Researcher: The chemical problem here is a mixed surface. The site on the target is mostly helical, and greasy residues (Leu70, Trp73, Val75, Met78) sit among lysines (Lys71, Lys72) and acids (Glu67, Asp80, Glu101, Glu105). A binder has to cover the grease without stranding any charge. The target is a DUF2750 domain-containing protein from Alteromonadaceae, and the binder is a nanobody, numbered sequentially along the chain shown rather than by an antibody scheme.

Target sequence: MLDNDSIHTVTQMREKDAIWILKDDDGCVMLTTDEEDGVPVWSSQEQAVAWTSDDWSHCEPLSINVETWLKKWTVGLMQDQLVIMLNPSEFQEEGVVTSPEAFAEALTK

Starting nanobody: QVQLQESGGGSVQAGGSLRLSCVASGSISDIYAMDWYRQAPGKQRELVAGIIGGFLTIYGDFVKGRFTISRDNAKNTVYLQMDSLKPEDTAVYYCAAVKPLSLFDYSEYWGHGTQVTVSS

Here is the predicted structure of the unmutated complex.
């Protein structure tokens, strides 16, 4: 279940019809925590670009529309047992961790 | 390979109902999404309804509660119950299935389509 700030972030993704990720030469950028691997996502290009400092400087932002996310990414993330990391920043390096299912449900609101 | 066969299309007057069926066969154990799309002449194909991962149903905005997607796993069949049909629902309705290969790569399978015609 998502908190109010996370619901706001997902609402922005719905309104813009865009979920931002980062991509490098090997594919989608993923983060590893002590507990799980996850895909960082942002509601704006600017926030995703802000993450591309230092070790991530060769990554590029990419937007995915909501329909494509629901139909293809949700299924793939579930199959690979990956989590979603909402809106990571220097102040919250892992963002808010949520499941692909909970993220998908929030996107359909 | 996945084969999809739609049935249940036809002609109906506005306000009527139709029930579409889509039977999947072949290599179906790893299908993660099954959907209904439609395409009217001169328009792009658009999502009508989908079942994702066995847990989430989604609908196109134009559905507005008039259509219901459901699944019978024992028969490998997905249904689209269409009620309160309008002339603008006239289209070829396609069943589609998605099998993920990797995070960025997918196999898509499509049925041949079934015509739905709604007359005023």
């Amino acid at each position: 279940m998502l908190d109010n700030d996370s619901i706001h972030t997902v609402t922005q993704m719905r309104e813009k019809d865009a979920i931002w990720i980062l991509k490098d030469d090997d594919g989608c950028v993923m983060l590893t925590t002590d507990e799980e691997d996850g895909v960082p996502v942002w509601s704006s290009q600017e926030q995703a670009v802000a993450w591309t400092s230092d070790d991530w400087s060769h990554c590029e932002p990419l937007s995915i529309n909501v329909e494509t996310w629901l139909k293809k990414w949700t299924v793939g993330l579930m199959q690979d047992q990956l989590v979603i990391m909402l809106n990571p920043s220097e102040f919250q390096e892992e963002g808010v961790v949520t499941s692909p299912e909970a993220f998908a449900e929030a996107l359909t609101k | 390979q996945v084969q999809l066969q739609e049935s249940g299309g036809g002609s109906v007057q506005a306000g009527g109902s139709l029930r579409l069926s889509c039977v999947a066969s072949g290599s179906i154990s790893d299908i993660y999404a099954m959907d209904w799309y439609r395409q009217a002449p001169g328009k792009q194909r658009e999502l009508v309804a989908g079942i994702i991962g066995g847990f989430l149903t989604i609908y196109g905005d134009f559905v507005k509660g008039r259509f219901t997607i459901s699944r019978d796993n024992a028969k490998n069949t997905v249904y689209l119950q269409m009620d309160s049909l309008k002339p603008e629902d006239t289209a070829v309705y396609y069943c589609a299935a998605v099998k993920p290969l990797s995070l960025f790569d997918y196999s898509e399978y499509w049925g041949h389509g079934t015509q739905v015609t709604v007359s005023s």

Modeller: A computed interface score, not a laboratory measurement, lies behind every effect on binding discussed here, and the structures are models too. Where a mutant carries two substitutions, the prediction covers the pair, not each half.

Researcher: Take the starting design first. What does the mutant with I52E in CDR2 and F104Y in CDR3 do?

Modeller: It is predicted to destabilize the complex, so the starting design stays the best design so far. There, Ile52 lies against target Leu70, and Phe104 covers target Cys28 and Trp73. The mutant's modelled pose is too uncertain to show what replaces those contacts. A likely factor is that Glu52 puts a charge where a greasy side chain met a leucine, but F104Y may share the blame.

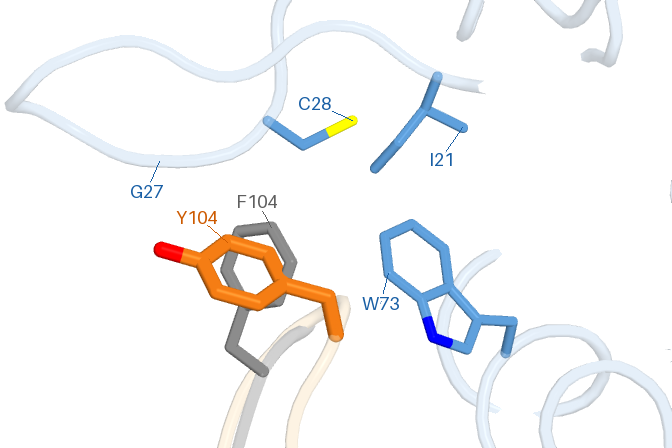
F104Y, with the old side chain in gray, the new one in orange and target residues Ile21, Gly27, Cys28 and Trp73 in blue. Dashes in these pictures mark polar contacts in a single prediction; some don't hold up in repeat predictions, and the text doesn't count them.

Researcher: Next, Y32F in CDR1 with Y106T in CDR3. One removes only a hydroxyl, the other a whole ring. How does that mutant fare?

Modeller: Predicted affinity decreases, and neither substitution is kept. In the best design so far, Tyr32 rests on target Val75 and Gln79, while Tyr106 lies along target Lys72 and hydrogen-bonds to its backbone. Again the mutant's pose can't be trusted in detail. Threonine is too small to replace the broad face of Tyr106, which may explain part of the loss.

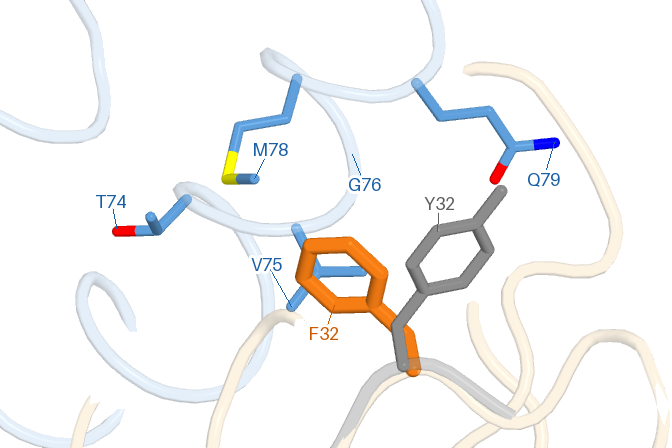
Y32F, laid onto the earlier design's pose, with target residues Thr74, Val75, Gly76, Met78 and Gln79.

Researcher: What if position 106 keeps its ring but loses the hydroxyl, as Y106F, alongside A33V in CDR1?

Modeller: That mutant is predicted to stabilize the complex, and both substitutions carry forward. Ala33 makes only marginal contact with target Lys71, whereas Val33 reaches both Lys71 and Val75. Phe106 gives up the hydrogen bond to the Lys72 backbone but still lies against that lysine. The added bulk of valine probably helps, though the pair can't be divided. The lost hydrogen bond is evidently not indispensable.

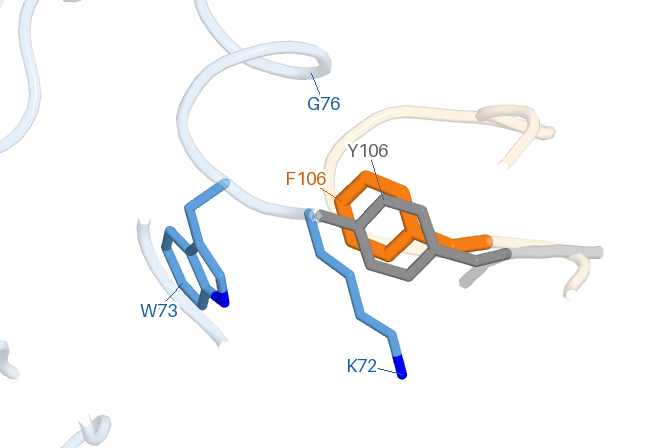
Y106F, with target residues Lys72, Trp73 and Gly76.

Researcher: Now CDR2. G53P stiffens the loop and L56D adds a negative charge. What is the effect together?

Modeller: They are predicted to diminish binding severely, and the best design so far is unchanged. Gly53 only grazes target Val75 and Met78, but Leu56 sits on target Ala104 and Thr108. No reliable pose emerges for the mutant. Asp56 would bring a negative charge close to target Glu105, a plausible source of repulsion; the proline's share is unknown.

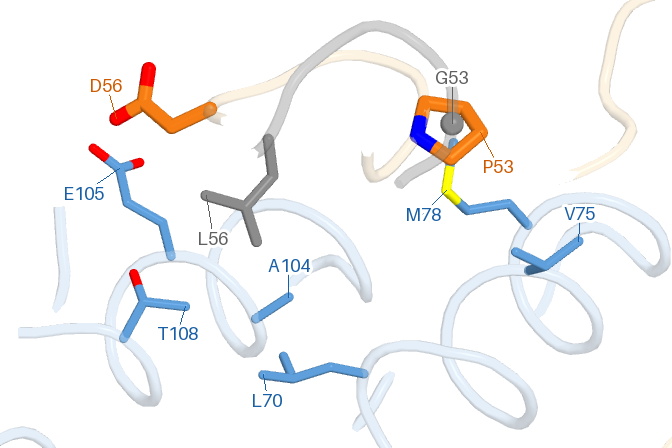
L56D and G53P, with target residues Leu70, Val75, Met78, Ala104, Glu105 and Thr108.

Researcher: And a larger greasy residue in the same loop, I52F, together with G53H?

Modeller: The pair is predicted to destabilize the complex, so Ile52 and Gly53 remain. Ile52 touches target Leu70 and Thr74; Phe52 keeps Leu70, trades Thr74 for Lys71, and coincides with Phe55 losing target Ala104. His53 finds no lasting partner on the target. Tyr32 does regain Val75 and Gln79, but that doesn't rescue the mutant. Phenylalanine may simply be too large for this spot.

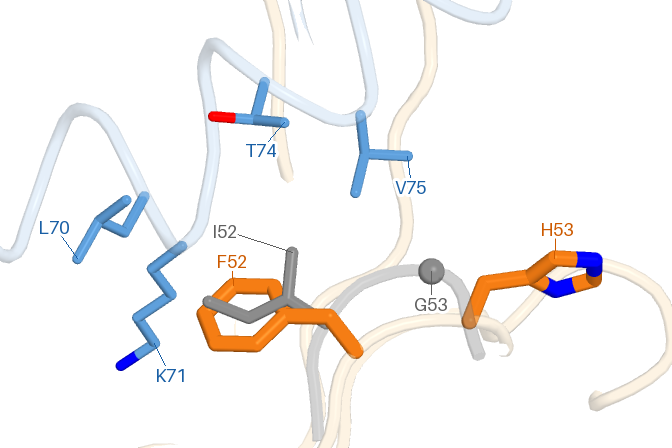
I52F and G53H, with target residues Leu70, Lys71, Thr74 and Val75.

Researcher: Turning to CDR3, what does V98L with P100Y do?

Modeller: Predicted affinity increases, and both substitutions carry forward. Val98 hardly meets target Lys71 and Lys72, while Leu98 lies against both. Pro100 covers target Val75 and Gln79; Tyr100 holds those, adds Gly76 and hydrogen-bonds to target Asp80. Tyr32 also regains Val75 and Gln79, now with a hydrogen bond to the glutamine. Against this, binder Glu108 loses its salt bridge with target Lys72. The larger side chains probably offer more surface, but which substitution matters more is open.

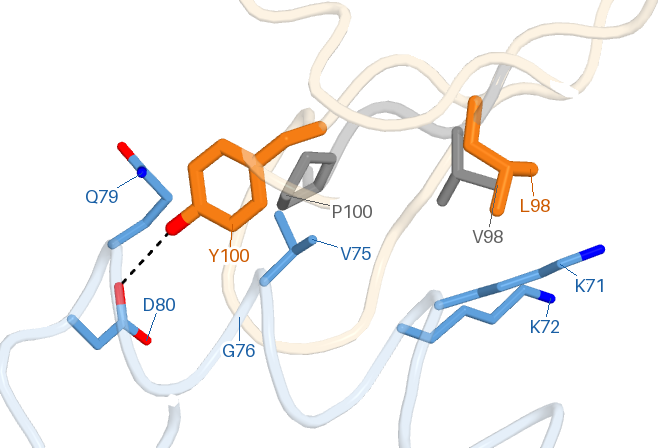
P100Y and V98L, with target residues Lys71, Lys72, Val75, Gly76, Gln79 and Asp80.

Researcher: M34Y in CDR1 and G54D in CDR2 come next. Do they reach the target at all?

Modeller: The mutant is predicted to boost binding, and both substitutions are kept, yet neither position holds a lasting target contact before or after. Elsewhere, Asp35 lies against target Lys71 again, while Phe55 lets go of target Thr74. Those small shifts don't explain the gain, so the cause stays open.

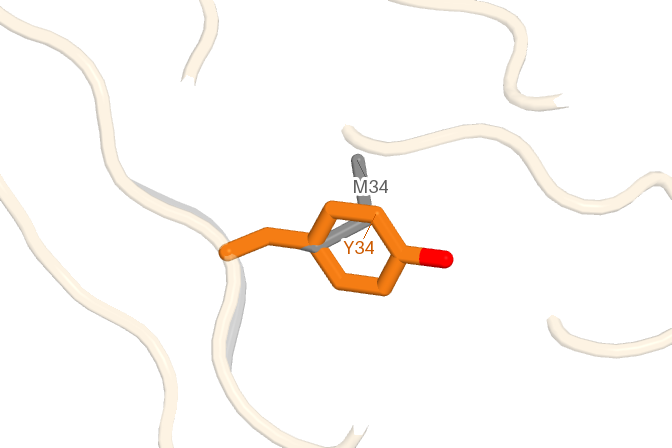
M34Y, with no target residue close enough to be drawn.

Researcher: Here is another pair of loop positions, I28T in CDR1 and S102G in CDR3. What changes?

Modeller: Predicted affinity holds about level, so the pair is not carried forward. None of the old or new side chains at these positions keeps a contact with the target. Phe104 gains some neighbors, including target Leu77, while Leu98 loses target Lys71, with no clear net effect.

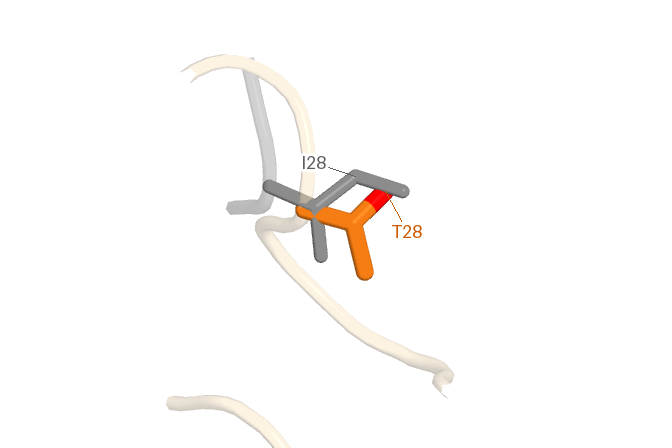
I28T, with no target residue close enough to be drawn.

Researcher: What about V33P and D35W, both in CDR1?

Modeller: This mutant is predicted to destabilize the complex strongly, and the best design so far stands. Val33 sits on target Lys71, while Pro33 moves to Val75. Asp35 forms a salt bridge with Lys71; Trp35 still covers that lysine, and Leu70 too, but has no charge to offer it. Losing that charge pairing is a reasonable suspect, although the proline could also disturb the loop.

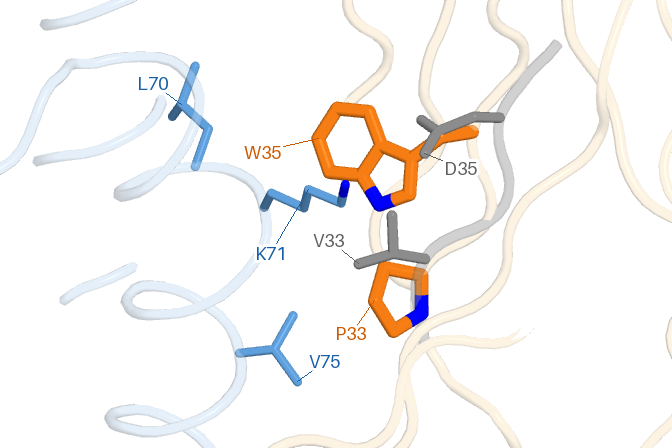
D35W and V33P, with target residues Leu70, Lys71 and Val75.

Researcher: D35N is a gentler change at the same position. Paired with Y100W in CDR3, where does it lead?

Modeller: To a large predicted drop in affinity, and neither substitution is kept. Asn35 is close to aspartate in size but uncharged, and its contact with target Lys71 shrinks to almost nothing as the salt bridge goes. Trp100 stays near target Gly76, Gln79 and Asp80, but loses Val75 and the hydrogen bond to Asp80. The missing charge at 35 fits the result, but the tryptophan may contribute as well.

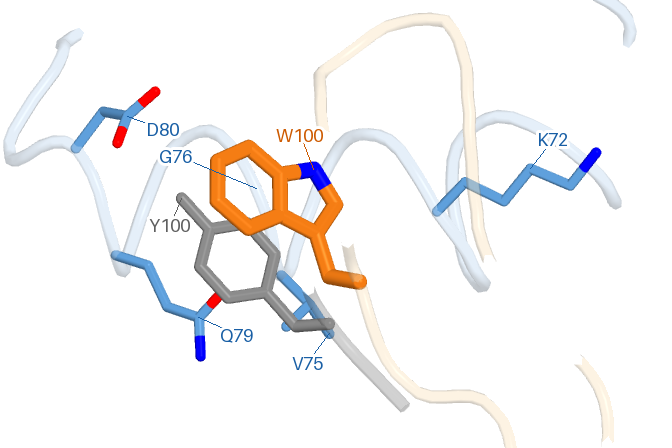
Y100W, with target residues Lys72, Val75, Gly76, Gln79 and Asp80.

Researcher: Are the rings themselves needed? Consider F55L in CDR2 with F104L in CDR3.

Modeller: The double mutant is predicted to diminish binding, so both phenylalanines remain. Phe55 spans target Met78, Glu101, Ala104 and Glu105, while Leu55 keeps only the two glutamates. Phe104 covers target Cys28 and Trp73, and Leu104 retains just the tryptophan. Leucine is greasy but lacks the flat ring, so reduced coverage is the likely reason, at one site or both.

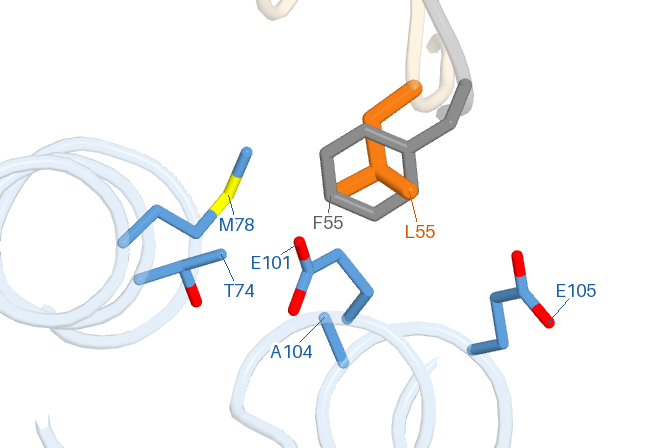
F55L, with target residues Thr74, Met78, Glu101, Ala104 and Glu105.

Researcher: And if position 55 loses nearly its whole side chain, as F55A, with L98M in CDR3?

Modeller: Predicted affinity falls sharply, and the best design so far keeps Phe55 and Leu98. Ala55 is too short to hold any of Phe55's partners. Met98 stays on target Lys72 but leaves Lys71, and Asp35 no longer lies against Lys71 either. The emptied position 55 is the more obvious loss, though the methionine isn't cleared.

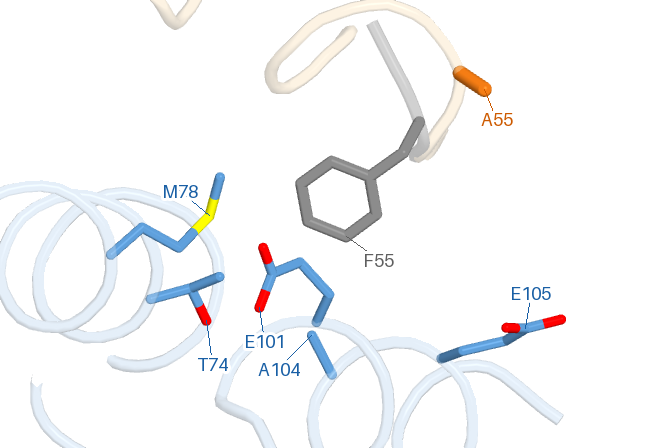
F55A, with target residues Thr74, Met78, Glu101, Ala104 and Glu105.

Researcher: Suppose the charge at 35 is kept on a longer arm, D35E, while F104W enlarges the ring in CDR3. What then?

Modeller: The mutant is predicted to destabilize the complex, and it is set aside. Glu35 keeps the salt bridge with target Lys71 but not the closer packing of aspartate. Trp104 still covers Cys28 and Trp73 and spreads to target Ile21, Lys23, Gly27 and Leu62. Meanwhile Phe55 loses Ala104, and Tyr100 loses Val75. Wider contact at 104 evidently doesn't ensure a better complex; the extra size may come at a cost elsewhere.

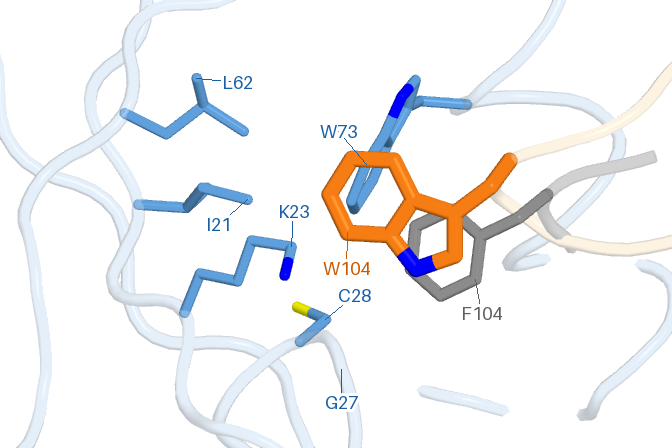
F104W, with target residues Ile21, Lys23, Gly27, Cys28, Leu62 and Trp73.

Researcher: V33T swaps a greasy branch for a hydroxyl at nearly the same size. With S102G alongside, does it help?

Modeller: No, predicted affinity decreases, and Val33 stays. Thr33 remains against target Lys71 and even gains a hydrogen bond to its backbone. S102G has no target contact, and it was also half of the I28T mutant that came out level, so V33T is the likelier cause, though not a proven one. The polar hydroxyl may suit this spot less well than valine's plain hydrocarbon.

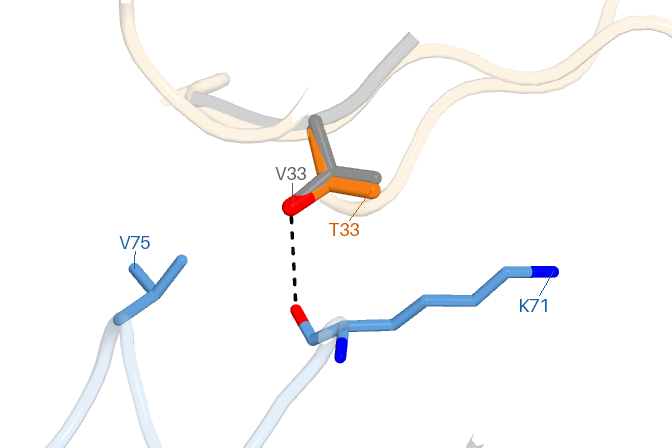
V33T, with target residues Lys71 and Val75.

Researcher: What does removing the charge at 35 with D35A, while adding a positive one with L98R, do?

Modeller: It is predicted to diminish binding greatly, and neither substitution is kept. The nanobody also settles on the target in a different pose. Ala35 has no stable partner, so the salt bridge with target Lys71 is gone. Leu98 covers Lys71 and Lys72, but Arg98 pairs with target Glu101 instead. An arginine beside two lysines would be repelled, which may favor the shift, but the two substitutions can't be separated.

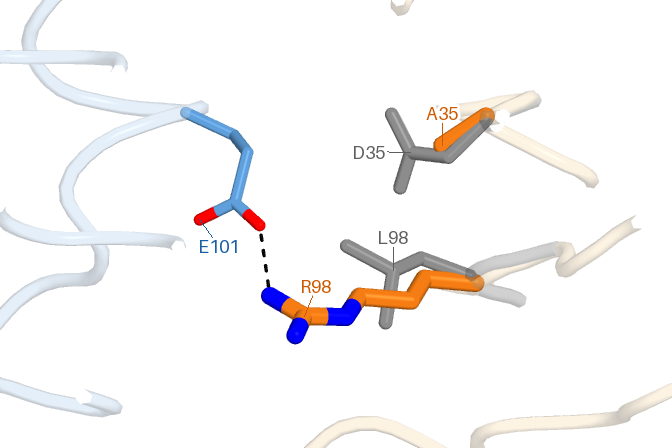
L98R and D35A, with the old binder laid onto the new pose and target residue Glu101.

Researcher: Glutamates lie near position 55. Can F55K exploit them, with Y32S in CDR1?

Modeller: The prediction says not: the complex is strongly destabilized, and the best design so far is unchanged. Lys55 forms no durable contact, not even with target Glu101 or Glu105. Ser32 still touches target Val75 but loses Gln79, including the hydrogen bond. Leu56 also lets go of Ala104 and Glu105. Both substitutions give up an aromatic ring, a plausible common reason.

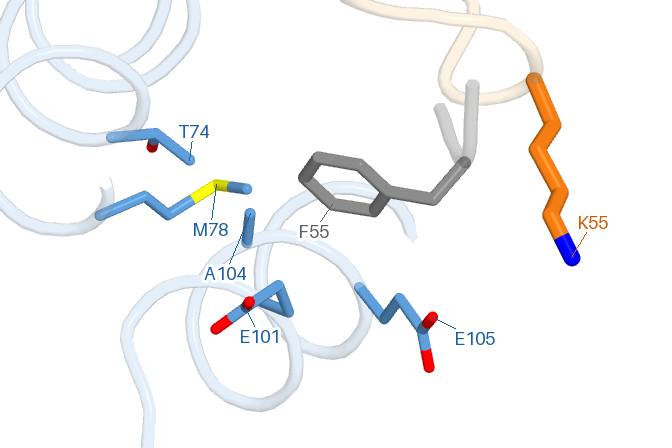
F55K, with target residues Thr74, Met78, Glu101, Ala104 and Glu105.

Researcher: Position 32 could instead take a long, charged side chain. How does Y32R fare with L56A in CDR2?

Modeller: Predicted affinity decreases, so Tyr32 and Leu56 remain. Arg32 keeps target Val75 but loses both packing and hydrogen bonding with Gln79. Leu56 spans target Ala104, Glu105 and Thr108, whereas Ala56 scarcely reaches Thr108. The shortened side chain at 56 probably costs greasy coverage, but the arginine could be equally to blame.

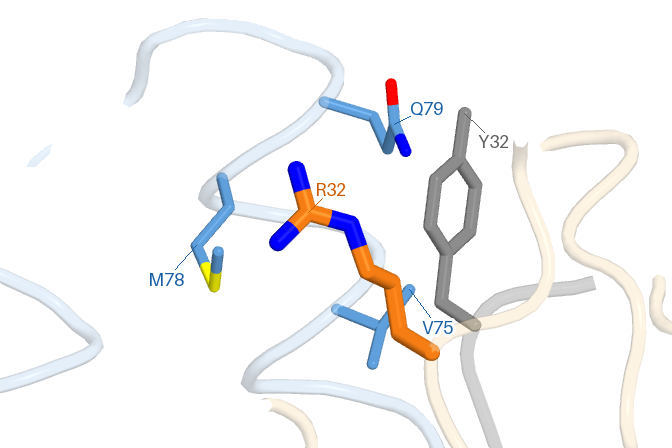
Y32R, with target residues Val75, Met78 and Gln79.

Researcher: Then a conservative change, F55Y, which adds one hydroxyl, with Y32M in CDR1?

Modeller: It is predicted to destabilize the complex by a wide margin, and it is not carried forward. Tyr55 holds on to target Met78 but loses Glu101, Ala104 and Glu105. Met32 keeps Val75 and loses Gln79. Leu56 and Asp35 also lose contacts. The added polar group at 55 may fit poorly in a snug, greasy contact, though Y32M clouds that reading.

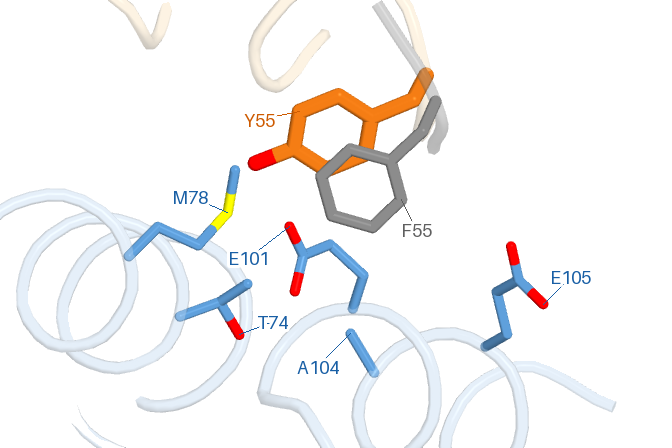
F55Y, with target residues Thr74, Met78, Glu101, Ala104 and Glu105.

Researcher: Finally, could a second acid near Lys71 help? The mutant has V33E in CDR1 and F106H in CDR3.

Modeller: It is predicted to diminish binding heavily, and both substitutions are dropped. Glu33 does form a salt bridge with target Lys71, but Asp35 loses its packing there. His106 stays on target Lys72 and loses Val75, and Phe55 lets go of Ala104 and Glu105. The new salt bridge evidently doesn't pay for the rest; histidine, more polar than phenylalanine, may be part of the cost.

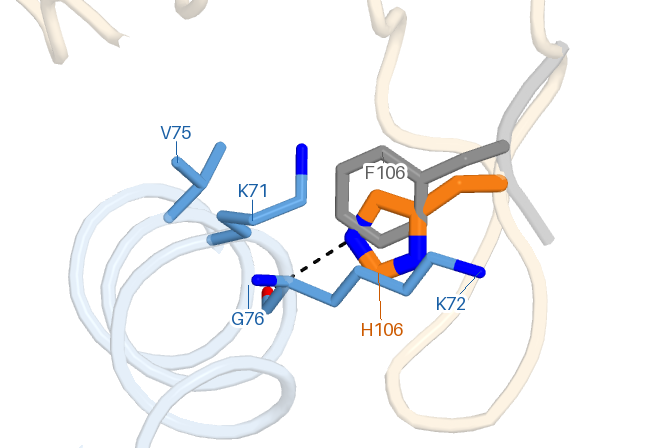
F106H, with target residues Lys71, Lys72, Val75 and Gly76.

Researcher: So which design ends up best overall?

Modeller: The one carrying A33V, M34Y, G54D, V98L, P100Y and Y106F. Its predicted affinity is far higher than the starting design's, and its modelled interface is confident. Whether it truly binds is unknown.

Final nanobody: QVQLQESGGGSVQAGGSLRLSCVASGSISDIYVYDWYRQAPGKQRELVAGIIGDFLTIYGDFVKGRFTISRDNAKNTVYLQMDSLKPEDTAVYYCAALKYLSLFDFSEYWGHGTQVTVSS

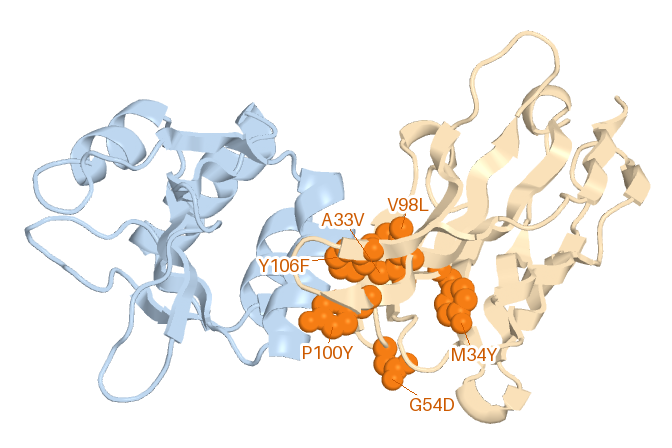
The whole final complex, with the target in pale blue, the binder in pale orange, and the side chains that differ from the start as orange spheres.

Researcher: What, then, does this target want from a binder?

Modeller: The predictions favor a ring at each end of the site. At binder position 55, phenylalanine bridges target Met78 and the Glu101 to Glu105 stretch; leucine, alanine, lysine and tyrosine all appear in weaker mutants. At 104, phenylalanine covers Cys28 and Trp73, and tyrosine, leucine and tryptophan bring no gain.

Between them, target Lys71 wants a compact acid. Asp35 supplies it, and every mutant that replaces it is predicted to be worse, even with glutamate, which keeps the salt bridge. Beside it, valine at 33 is favored over proline, threonine and glutamate, so further polar contacts with Lys71 are no substitute for a greasy neighbor. Leucine at 98 and phenylalanine at 106 suit the lysines' flanks, and tyrosines at 32 and 100 combine a ring with hydrogen bonds to Gln79 and Asp80. In CDR2, mid-sized greasy residues are favored: isoleucine at 52 and leucine at 56.

What to avoid is charge or lost bulk at the greasy positions, and extra size where the fit is already close. Nearly all of this rests on paired substitutions, so each single-position lesson is a leaning, not a proof. The gain with M34Y and G54D, away from the target, is a reminder that contacts don't explain everything.